Scientist: The target is a phage head-tail joining protein from Bacillota: MIADYLNQTATWKRTVGLNEYGEPITTSQTIKVRWEGKRRLVRDRQGQEVVSEARFFCLEEVQPGDIVEYGGREWPIIAVTEIPDLDGNIIYREVAC

The starting nanobody is: QVQLQESGGGLVQPGSSLRLSCAASGFTFSSYVMHWVRQAPGKGPEWVSSINGGYGYTNYATSVKGRFSISRDNPSKTLYLQMNSLRPEDSAVYYCAATKYYRESGKLGYKVYRGQGTQVTVSS

Predicted starting complex, target first:
Amino acid sequence: MIADYLNQTATWKRTVGLNEYGEPITTSQTIKVRWEGKRRLVRDRQGQEVVSEARFFCLEEVQPGDIVEYGGREWPIIAVTEIPDLDGNIIYREVAC
Amino acid sequence: QVQLQESGGGLVQPGSSLRLSCAASGFTFSSYVMHWVRQAPGKGPEWVSSINGGYGYTNYATSVKGRFSISRDNPSKTLYLQMNSLRPEDSAVYYCAATKYYRESGKLGYKVYRGQGTQVTVSS
Repeated sequence: MIADYLNQTATWKRTVGLNEYGEPITTSQTIKVRWEGKRRLVRDRQGQEVVSEARFFCLEEVQPGDIVEYGGREWPIIAVTEIPDLDGNIIYREVAC
Repeated sequence: QVQLQESGGGLVQPGSSLRLSCAASGFTFSSYVMHWVRQAPGKGPEWVSSINGGYGYTNYATSVKGRFSISRDNPSKTLYLQMNSLRPEDSAVYYCAATKYYRESGKLGYKVYRGQGTQVTVSS
């Protein structure tokens, strides 16, 4: 099962508001991933080429604008590809960061 | 150049509804987390609501939850705030804001933009 493949730990951070100084406030939770540290060019949602330093697979609904922390480093999420089953239910995500 | 232009404010009675809009330009709208922040006279800024760019994840301040609804239309680069059951304490200048994290030289940074604001006044 895909869940057995996702055996590494990362931290998913998401902006949930702004403080009184206009700075983002984030929350975080631990997620299971399969991490691959390979630099490549990807296209963002506007079709612009950006450098992706890694990708990972996960079950959670991470989105562009979120952050992932892995191995003591933080990456903004660039792009997310949702992988559906035959009934259209999303079963996992491939994430460029 | 980045622009955020709010509109839709006005003077209304308690219990009324208003819909605010924020037209955005000069940046990749869908990659930013969008926010509404309000500021009443003599008070500091108060965060109202946020919406992520990808799947529309939303969050609200407790004082407005259940009454306000944030949404966005990424093709038209427009952010909205539907305000229902307005109260006098909702009177404020409402600002649209945008934040994005990015990596530069191996470190995480962020950008913040804020509009000029639109006045909402709730009064008998």

With each chain numbered sequentially, rather than by an antibody scheme, how does the binder sit?

Colleague: All structures and outcomes here are computed predictions, not laboratory measurements. The binder's CDR1 reaches target Thr15, Leu18 and Gln46, while framework Trp47 lies against target residues 16 to 18. CDR2 hydrogen-bonds to target Val16, Gln63, Asp66 and Glu82, and CDR3 covers the target around Pro24, Ile67 and Pro76.

Scientist: Binder Ser50, in CDR2, grazes target Val16 and Gly17. What's the verdict on Ser50 to Phe?

Colleague: Unfavourable, with much weaker predicted binding. The variant cannot be placed reliably on the target, perhaps because the ring has no room where serine fits. The start remains the parent, the best design so far, on which each round builds.

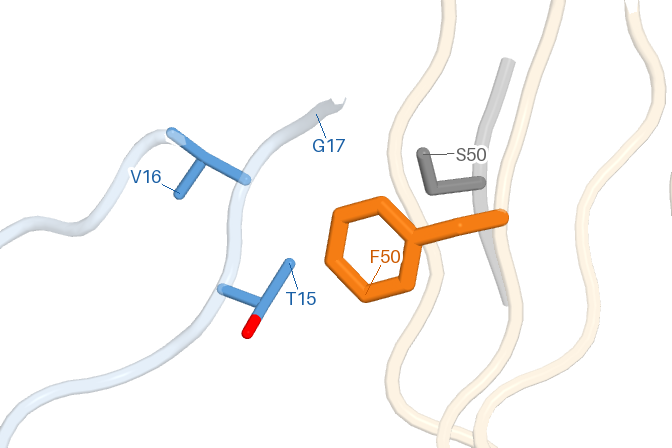
Ser50 to Phe near target Thr15, Val16 and Gly17, with the old side chain gray, the new one orange and target residues blue. The close-ups each come from a single predicted structure, whose polar contacts are dashed; the description keeps to bonds found in a majority of the models.

Scientist: Binder Ser31 brushes target Gly65. Binder Arg103 forms a salt bridge with target Glu53, bonds to Glu74's backbone and rests on Trp75 and Pro76, near Arg73. If we make Ser31 to Asn and Arg103 to Ile, do we lose affinity?

Colleague: No, we are predicted to gain it, and both changes carry forward. Ile103 keeps only target Pro76, while Asn31 lightly meets target Asp44, Pro64, Gly65 and Ile78. Relieving repulsion from Arg73 may outweigh the lost salt bridge, but neither change can be credited alone.

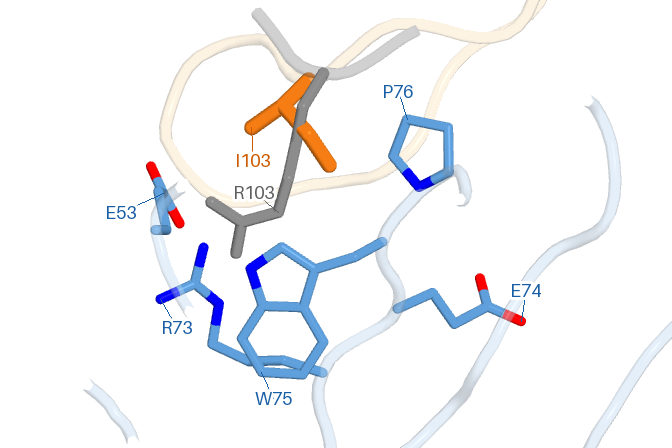
Arg103 to Ile beside target Glu53, Arg73, Glu74, Trp75 and Pro76.

Scientist: Binder Tyr57, in CDR2, lies against target Arg14. Is it correct to say that Tyr57 to Trp outperforms the parent?

Colleague: Incorrect; predicted binding is on par, so tyrosine stays. Tryptophan also rests on Arg14, suggesting that either aromatic face serves.

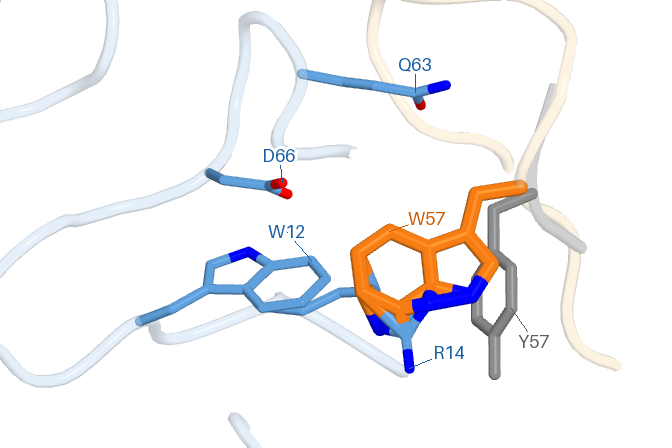
Tyr57 to Trp near target Trp12, Arg14, Gln63 and Asp66.

Scientist: Binder His35 touches target Leu18, and binder Tyr55 meets target Gln63 through packing and a backbone hydrogen bond. What's the verdict on His35 to Met with Tyr55 to Asn?

Colleague: Unfavourable: modelled binding weakens, and neither is kept. Met35 reaches target Gly17 and Leu18, but Asn55 finds no lasting partner. Losing the ring is a plausible cause, though methionine may contribute.

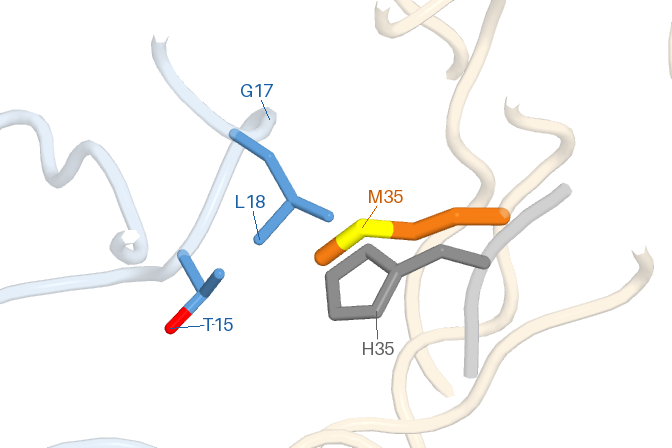
His35 to Met beside target Thr15, Gly17 and Leu18.

Scientist: Binder Gly54, in CDR2, only skims target Gln63 and Pro64. If we make Gly54 to Tyr, do we lose affinity?

Colleague: No, predicted affinity rises, and Tyr54 joins the parent. It packs against target Arg45, Gln63 and Pro64, with a hydrogen bond to Arg45 and another from its backbone to Gln63. The ring probably covers surface that glycine leaves bare.

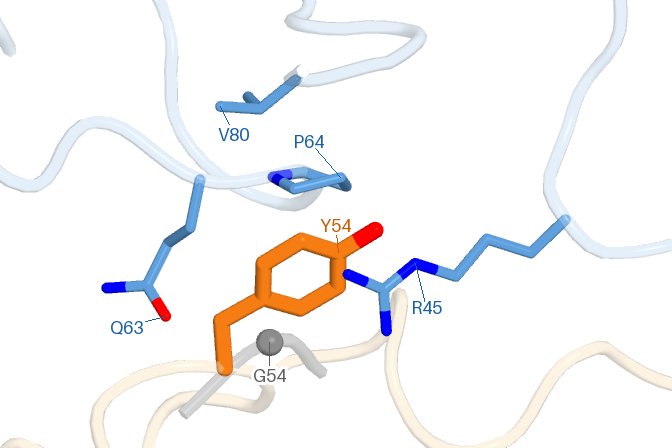
Gly54 to Tyr among target Arg45, Gln63, Pro64 and Val80.

Scientist: Further along CDR2, Asn59 rests on target Val16. Does Asn59 to Thr outperform this parent?

Colleague: No, computed binding is on par, and the parent stands. Threonine keeps the contact and adds a hydrogen bond to Val16's backbone, which may merely replace one to water.

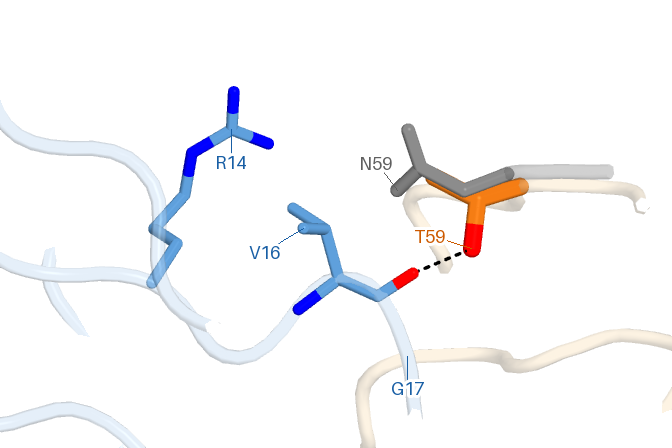
Asn59 to Thr near target Arg14, Val16 and Gly17.

Scientist: At that same Val16 contact, what's the verdict on Asn59 to Ser?

Colleague: Neutral. Predicted binding is about the same, so asparagine stays. Serine also packs on target Val16 and bonds to its backbone, while binder Tyr54 loses its bond to target Arg45. Several small polar residues seem to suit position 59.

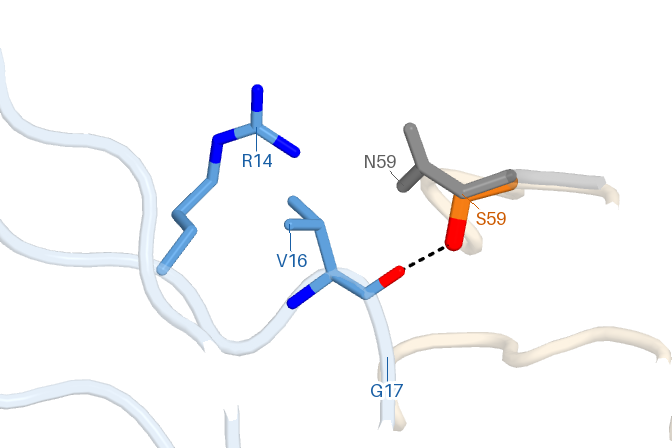
Asn59 to Ser near target Arg14, Val16 and Gly17.

Scientist: Binder Ser30, in CDR1, just reaches target Arg45. If we make Ser30 to Trp, do we lose affinity?

Colleague: No, modelled affinity holds about level, and the parent is unchanged. Tryptophan lies more fully against Arg45, but the extra contact apparently adds little.

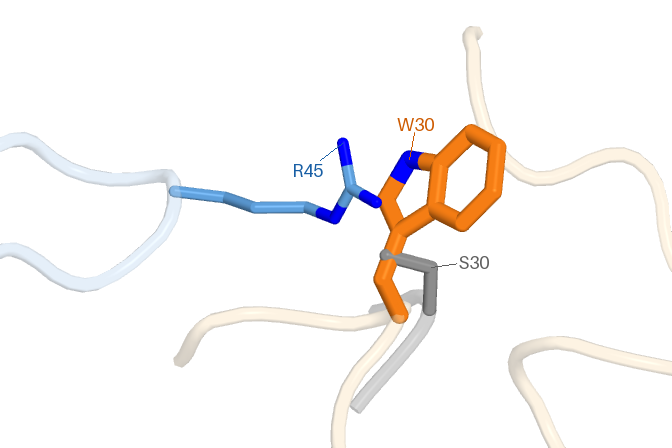
Ser30 to Trp beside target Arg45.

Scientist: Binder Lys100, in CDR3, has no consistent target contact. Is it correct to say that Lys100 to Arg outperforms the parent?

Colleague: Correct; it is predicted to bind better and becomes the parent. Arg100 only grazes target Gly65, Ile77 and Ile78. Elsewhere, binder Asn52 gains hydrogen bonds to target Arg14 and Thr15's backbone, while binder Tyr54 and Tyr101 lose bonds. The benefit may be indirect; the contacts don't settle it.

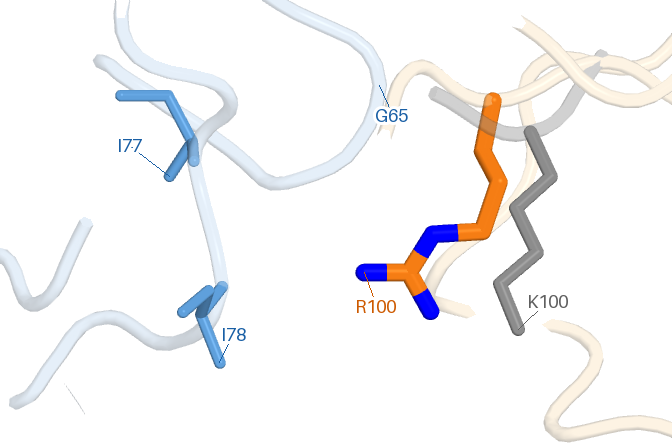
Lys100 to Arg near target Gly65, Ile77 and Ile78.

Scientist: Binder Tyr54 now covers target Arg45, Gln63, Pro64 and Val80. Binder Tyr101 lies on target Pro24, Thr26 and Ile67, bonding to Pro24's backbone. What's the verdict on Tyr54 to Gly with Tyr101 to Gly?

Colleague: Unfavourable, with far weaker predicted binding, so both tyrosines stay. Gly54 retains just its backbone bond to target Gln63, and Gly101 scarcely reaches target Ile67 and Pro76. Stripping away the rings probably costs packing and loosens both loops, though this round cannot apportion the loss.

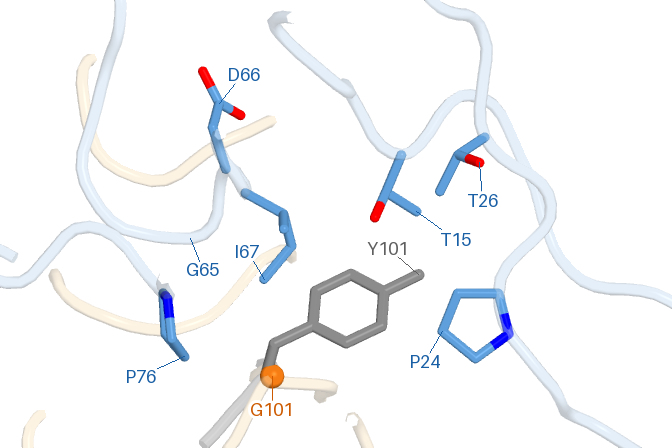
Tyr101 to Gly amid target residues including Pro24, Thr26, Ile67 and Pro76.

Scientist: Binder Tyr57 now packs against target Arg14 and Glu61, hydrogen-bonding to the latter. If we make Tyr57 to Thr, plus Tyr54 to Asn on the Pro64 patch, do we lose affinity?

Colleague: Yes, predicted affinity falls sharply, and the pair is dropped. Asn54 bonds to target Arg45 and Gln63 but leaves Pro64 and Val80 uncovered, while Thr57 hardly reaches target Arg14. Small polar groups seem unable to replace both broad rings.

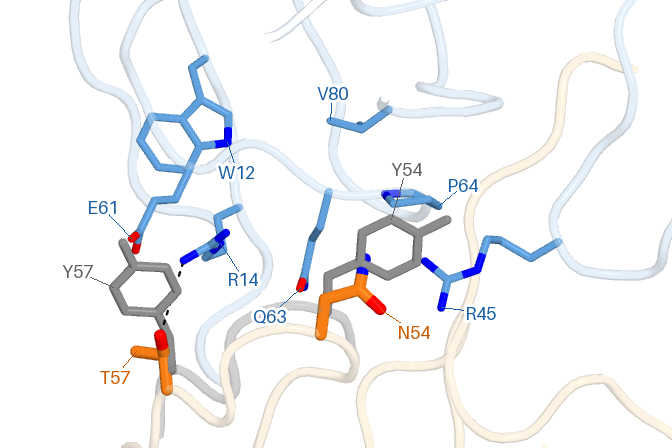
Tyr54 to Asn and Tyr57 to Thr near target Arg14, Arg45, Glu61, Gln63, Pro64 and Val80.

Scientist: In CDR3, Ile103 sits on target Pro76 and Val112 brushes target Gly22. Does Ile103 to Phe with Val112 to Leu outperform the parent?

Colleague: No, it underperforms in predicted binding and is set aside. Phe103 spreads over target Arg73, Trp75 and Pro76, and Leu112 settles on Gly22, but binder His35 and Asn52 lose target Gly17 and Arg14, respectively. Extra bulk at either position might shift the binder's seating.

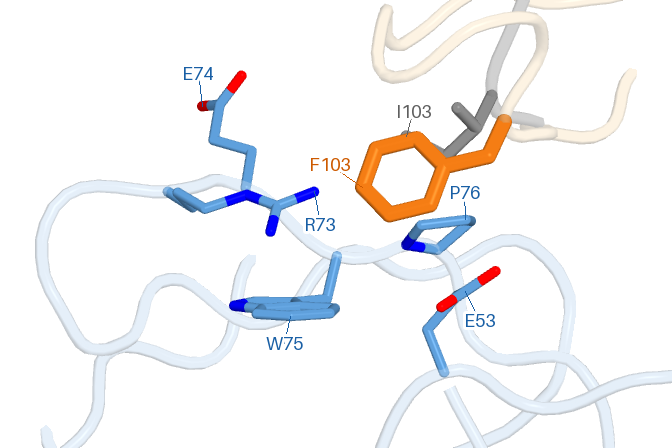
Ile103 to Phe beside target Glu53, Arg73, Glu74, Trp75 and Pro76.

Scientist: Binder Leu108, also in CDR3, nestles against target Ile67, Glu74 and Pro76. What's the verdict on Leu108 to His?

Colleague: Unfavourable, with much weaker modelled binding, so leucine stays. Histidine makes no stable contact, and binder Asn52 loses its bonds to target Arg14 and Thr15. A polar ring probably suits this largely nonpolar patch poorly.

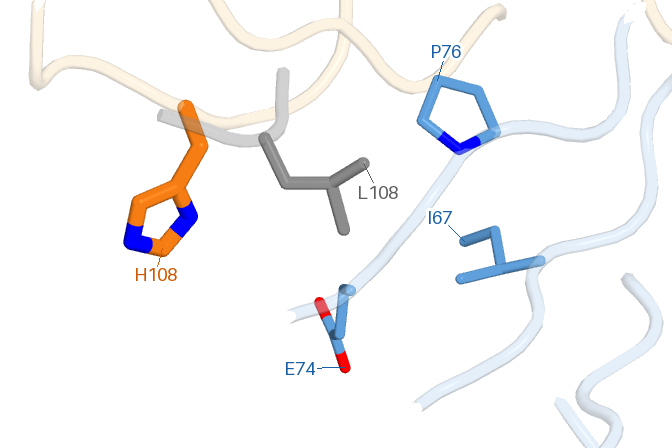
Leu108 to His beside target Ile67, Glu74 and Pro76.

Scientist: Binder Tyr102 makes glancing contact with target Pro76. If we make Tyr102 to Met, do we lose affinity?

Colleague: No, affinity is expected to stay about the same, and the parent stands. Methionine touches Pro76 just as lightly, suggesting that this side chain contributes little.

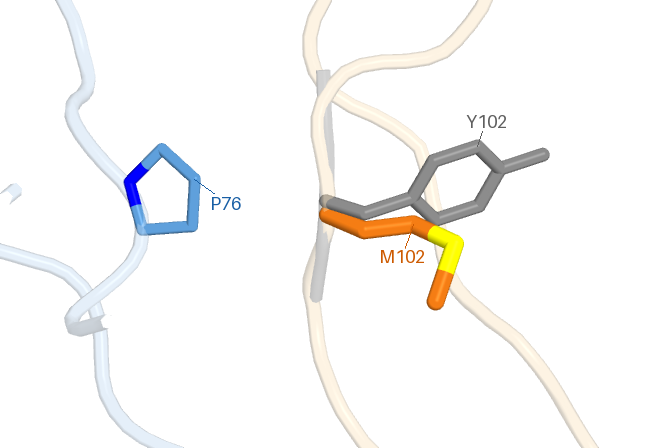
Tyr102 to Met near target Pro76.

Scientist: Binder Tyr101 spans target Pro24, Thr26 and Ile67, and binder Leu108 spans target Ile67, Glu74 and Pro76. Is it correct to say that Tyr101 to Leu with Leu108 to Gly outperforms the parent?

Colleague: Incorrect; predicted binding is weaker, and neither carries forward. Leu101 loses the bond to target Pro24 but keeps the packing, adding target Lys13, Arg14 and a backbone bond with Gly65. Gly108 merely skims target Glu74. The new contacts may partly offset the vacated patch, but the effects aren't separable.

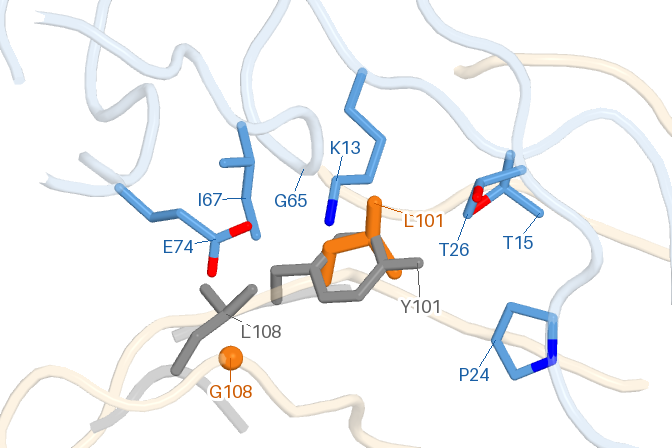
Tyr101 to Leu and Leu108 to Gly near target Lys13, Pro24, Thr26, Gly65, Ile67 and Glu74.

Scientist: Binder Tyr55 lies on target Glu61, Gln63 and Glu82, hydrogen-bonding to Glu82 and Arg93. What's the verdict on Tyr55 to Phe, together with Leu108 to Phe on the target's Ile67, Glu74 and Pro76 patch?

Colleague: Unfavourable, with far weaker computed binding, so the parent stays. Both phenylalanines keep their packing partners, but without the hydroxyl, position 55 loses its bonds to target Glu82 and Arg93. Binder Asn52 also loses bonds to target Arg14 and Thr15. The missing hydroxyl, the bulkier residue at 108, or both could be responsible.

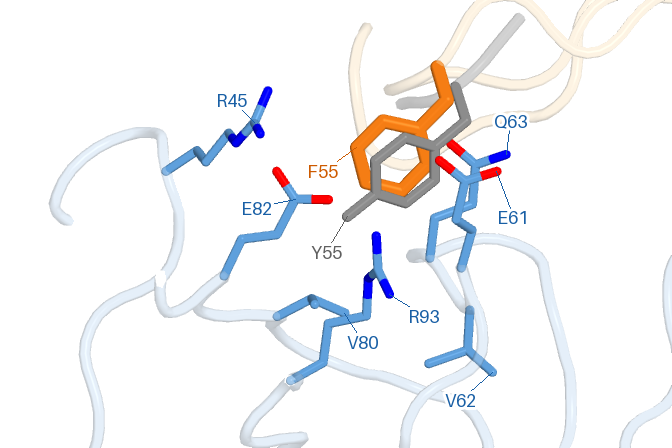
Tyr55 to Phe among target residues including Glu61, Gln63, Glu82 and Arg93.

Scientist: Which design comes out best overall?

Colleague: The one carrying Ser31 to Asn, Gly54 to Tyr, Lys100 to Arg and Arg103 to Ile. It is predicted to bind far better than the start, with a confidently modelled interface.

Its sequence is: QVQLQESGGGLVQPGSSLRLSCAASGFTFSNYVMHWVRQAPGKGPEWVSSINGYYGYTNYATSVKGRFSISRDNPSKTLYLQMNSLRPEDSAVYYCAATRYYIESGKLGYKVYRGQGTQVTVSS

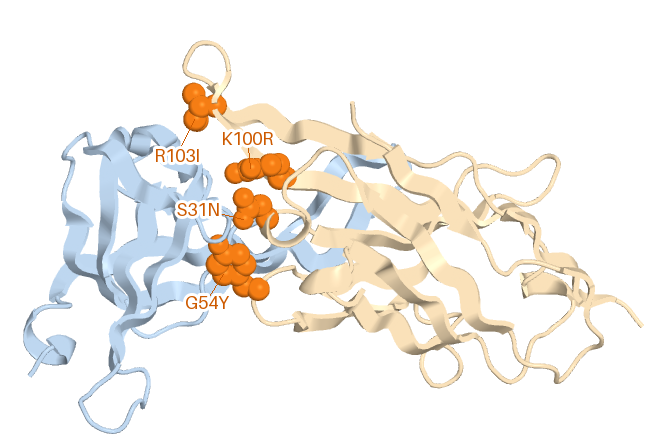
The final complex, with the target pale blue, the binder pale orange and side chains that differ from the start as orange spheres.

Scientist: What does this target want from a binder?

Colleague: The predictions favor an aromatic CDR2: Tyr54 over target Arg45, Gln63 and Pro64, tyrosine or tryptophan at 57 against target Arg14, and probably Tyr55, whose hydroxyl reaches target Glu82 and Arg93. Binder Asn52 supplies hydrogen bonds alongside them.

In CDR3, they favor nonpolar Leu108 on target Ile67 and Pro76, and arginine over lysine at 100. Binder Tyr101 on target Pro24, uncharged Ile103 on target Pro76 and CDR1's Asn31 are supported only by paired changes. Binder positions 30, 59 and 102 tolerate the substitutions tried.

They argue against a bulky ring at binder position 50, histidine at 108, and trading the contacting tyrosines for small residues. Added contact alone is no guarantee of better predicted binding, especially when contacts elsewhere give way.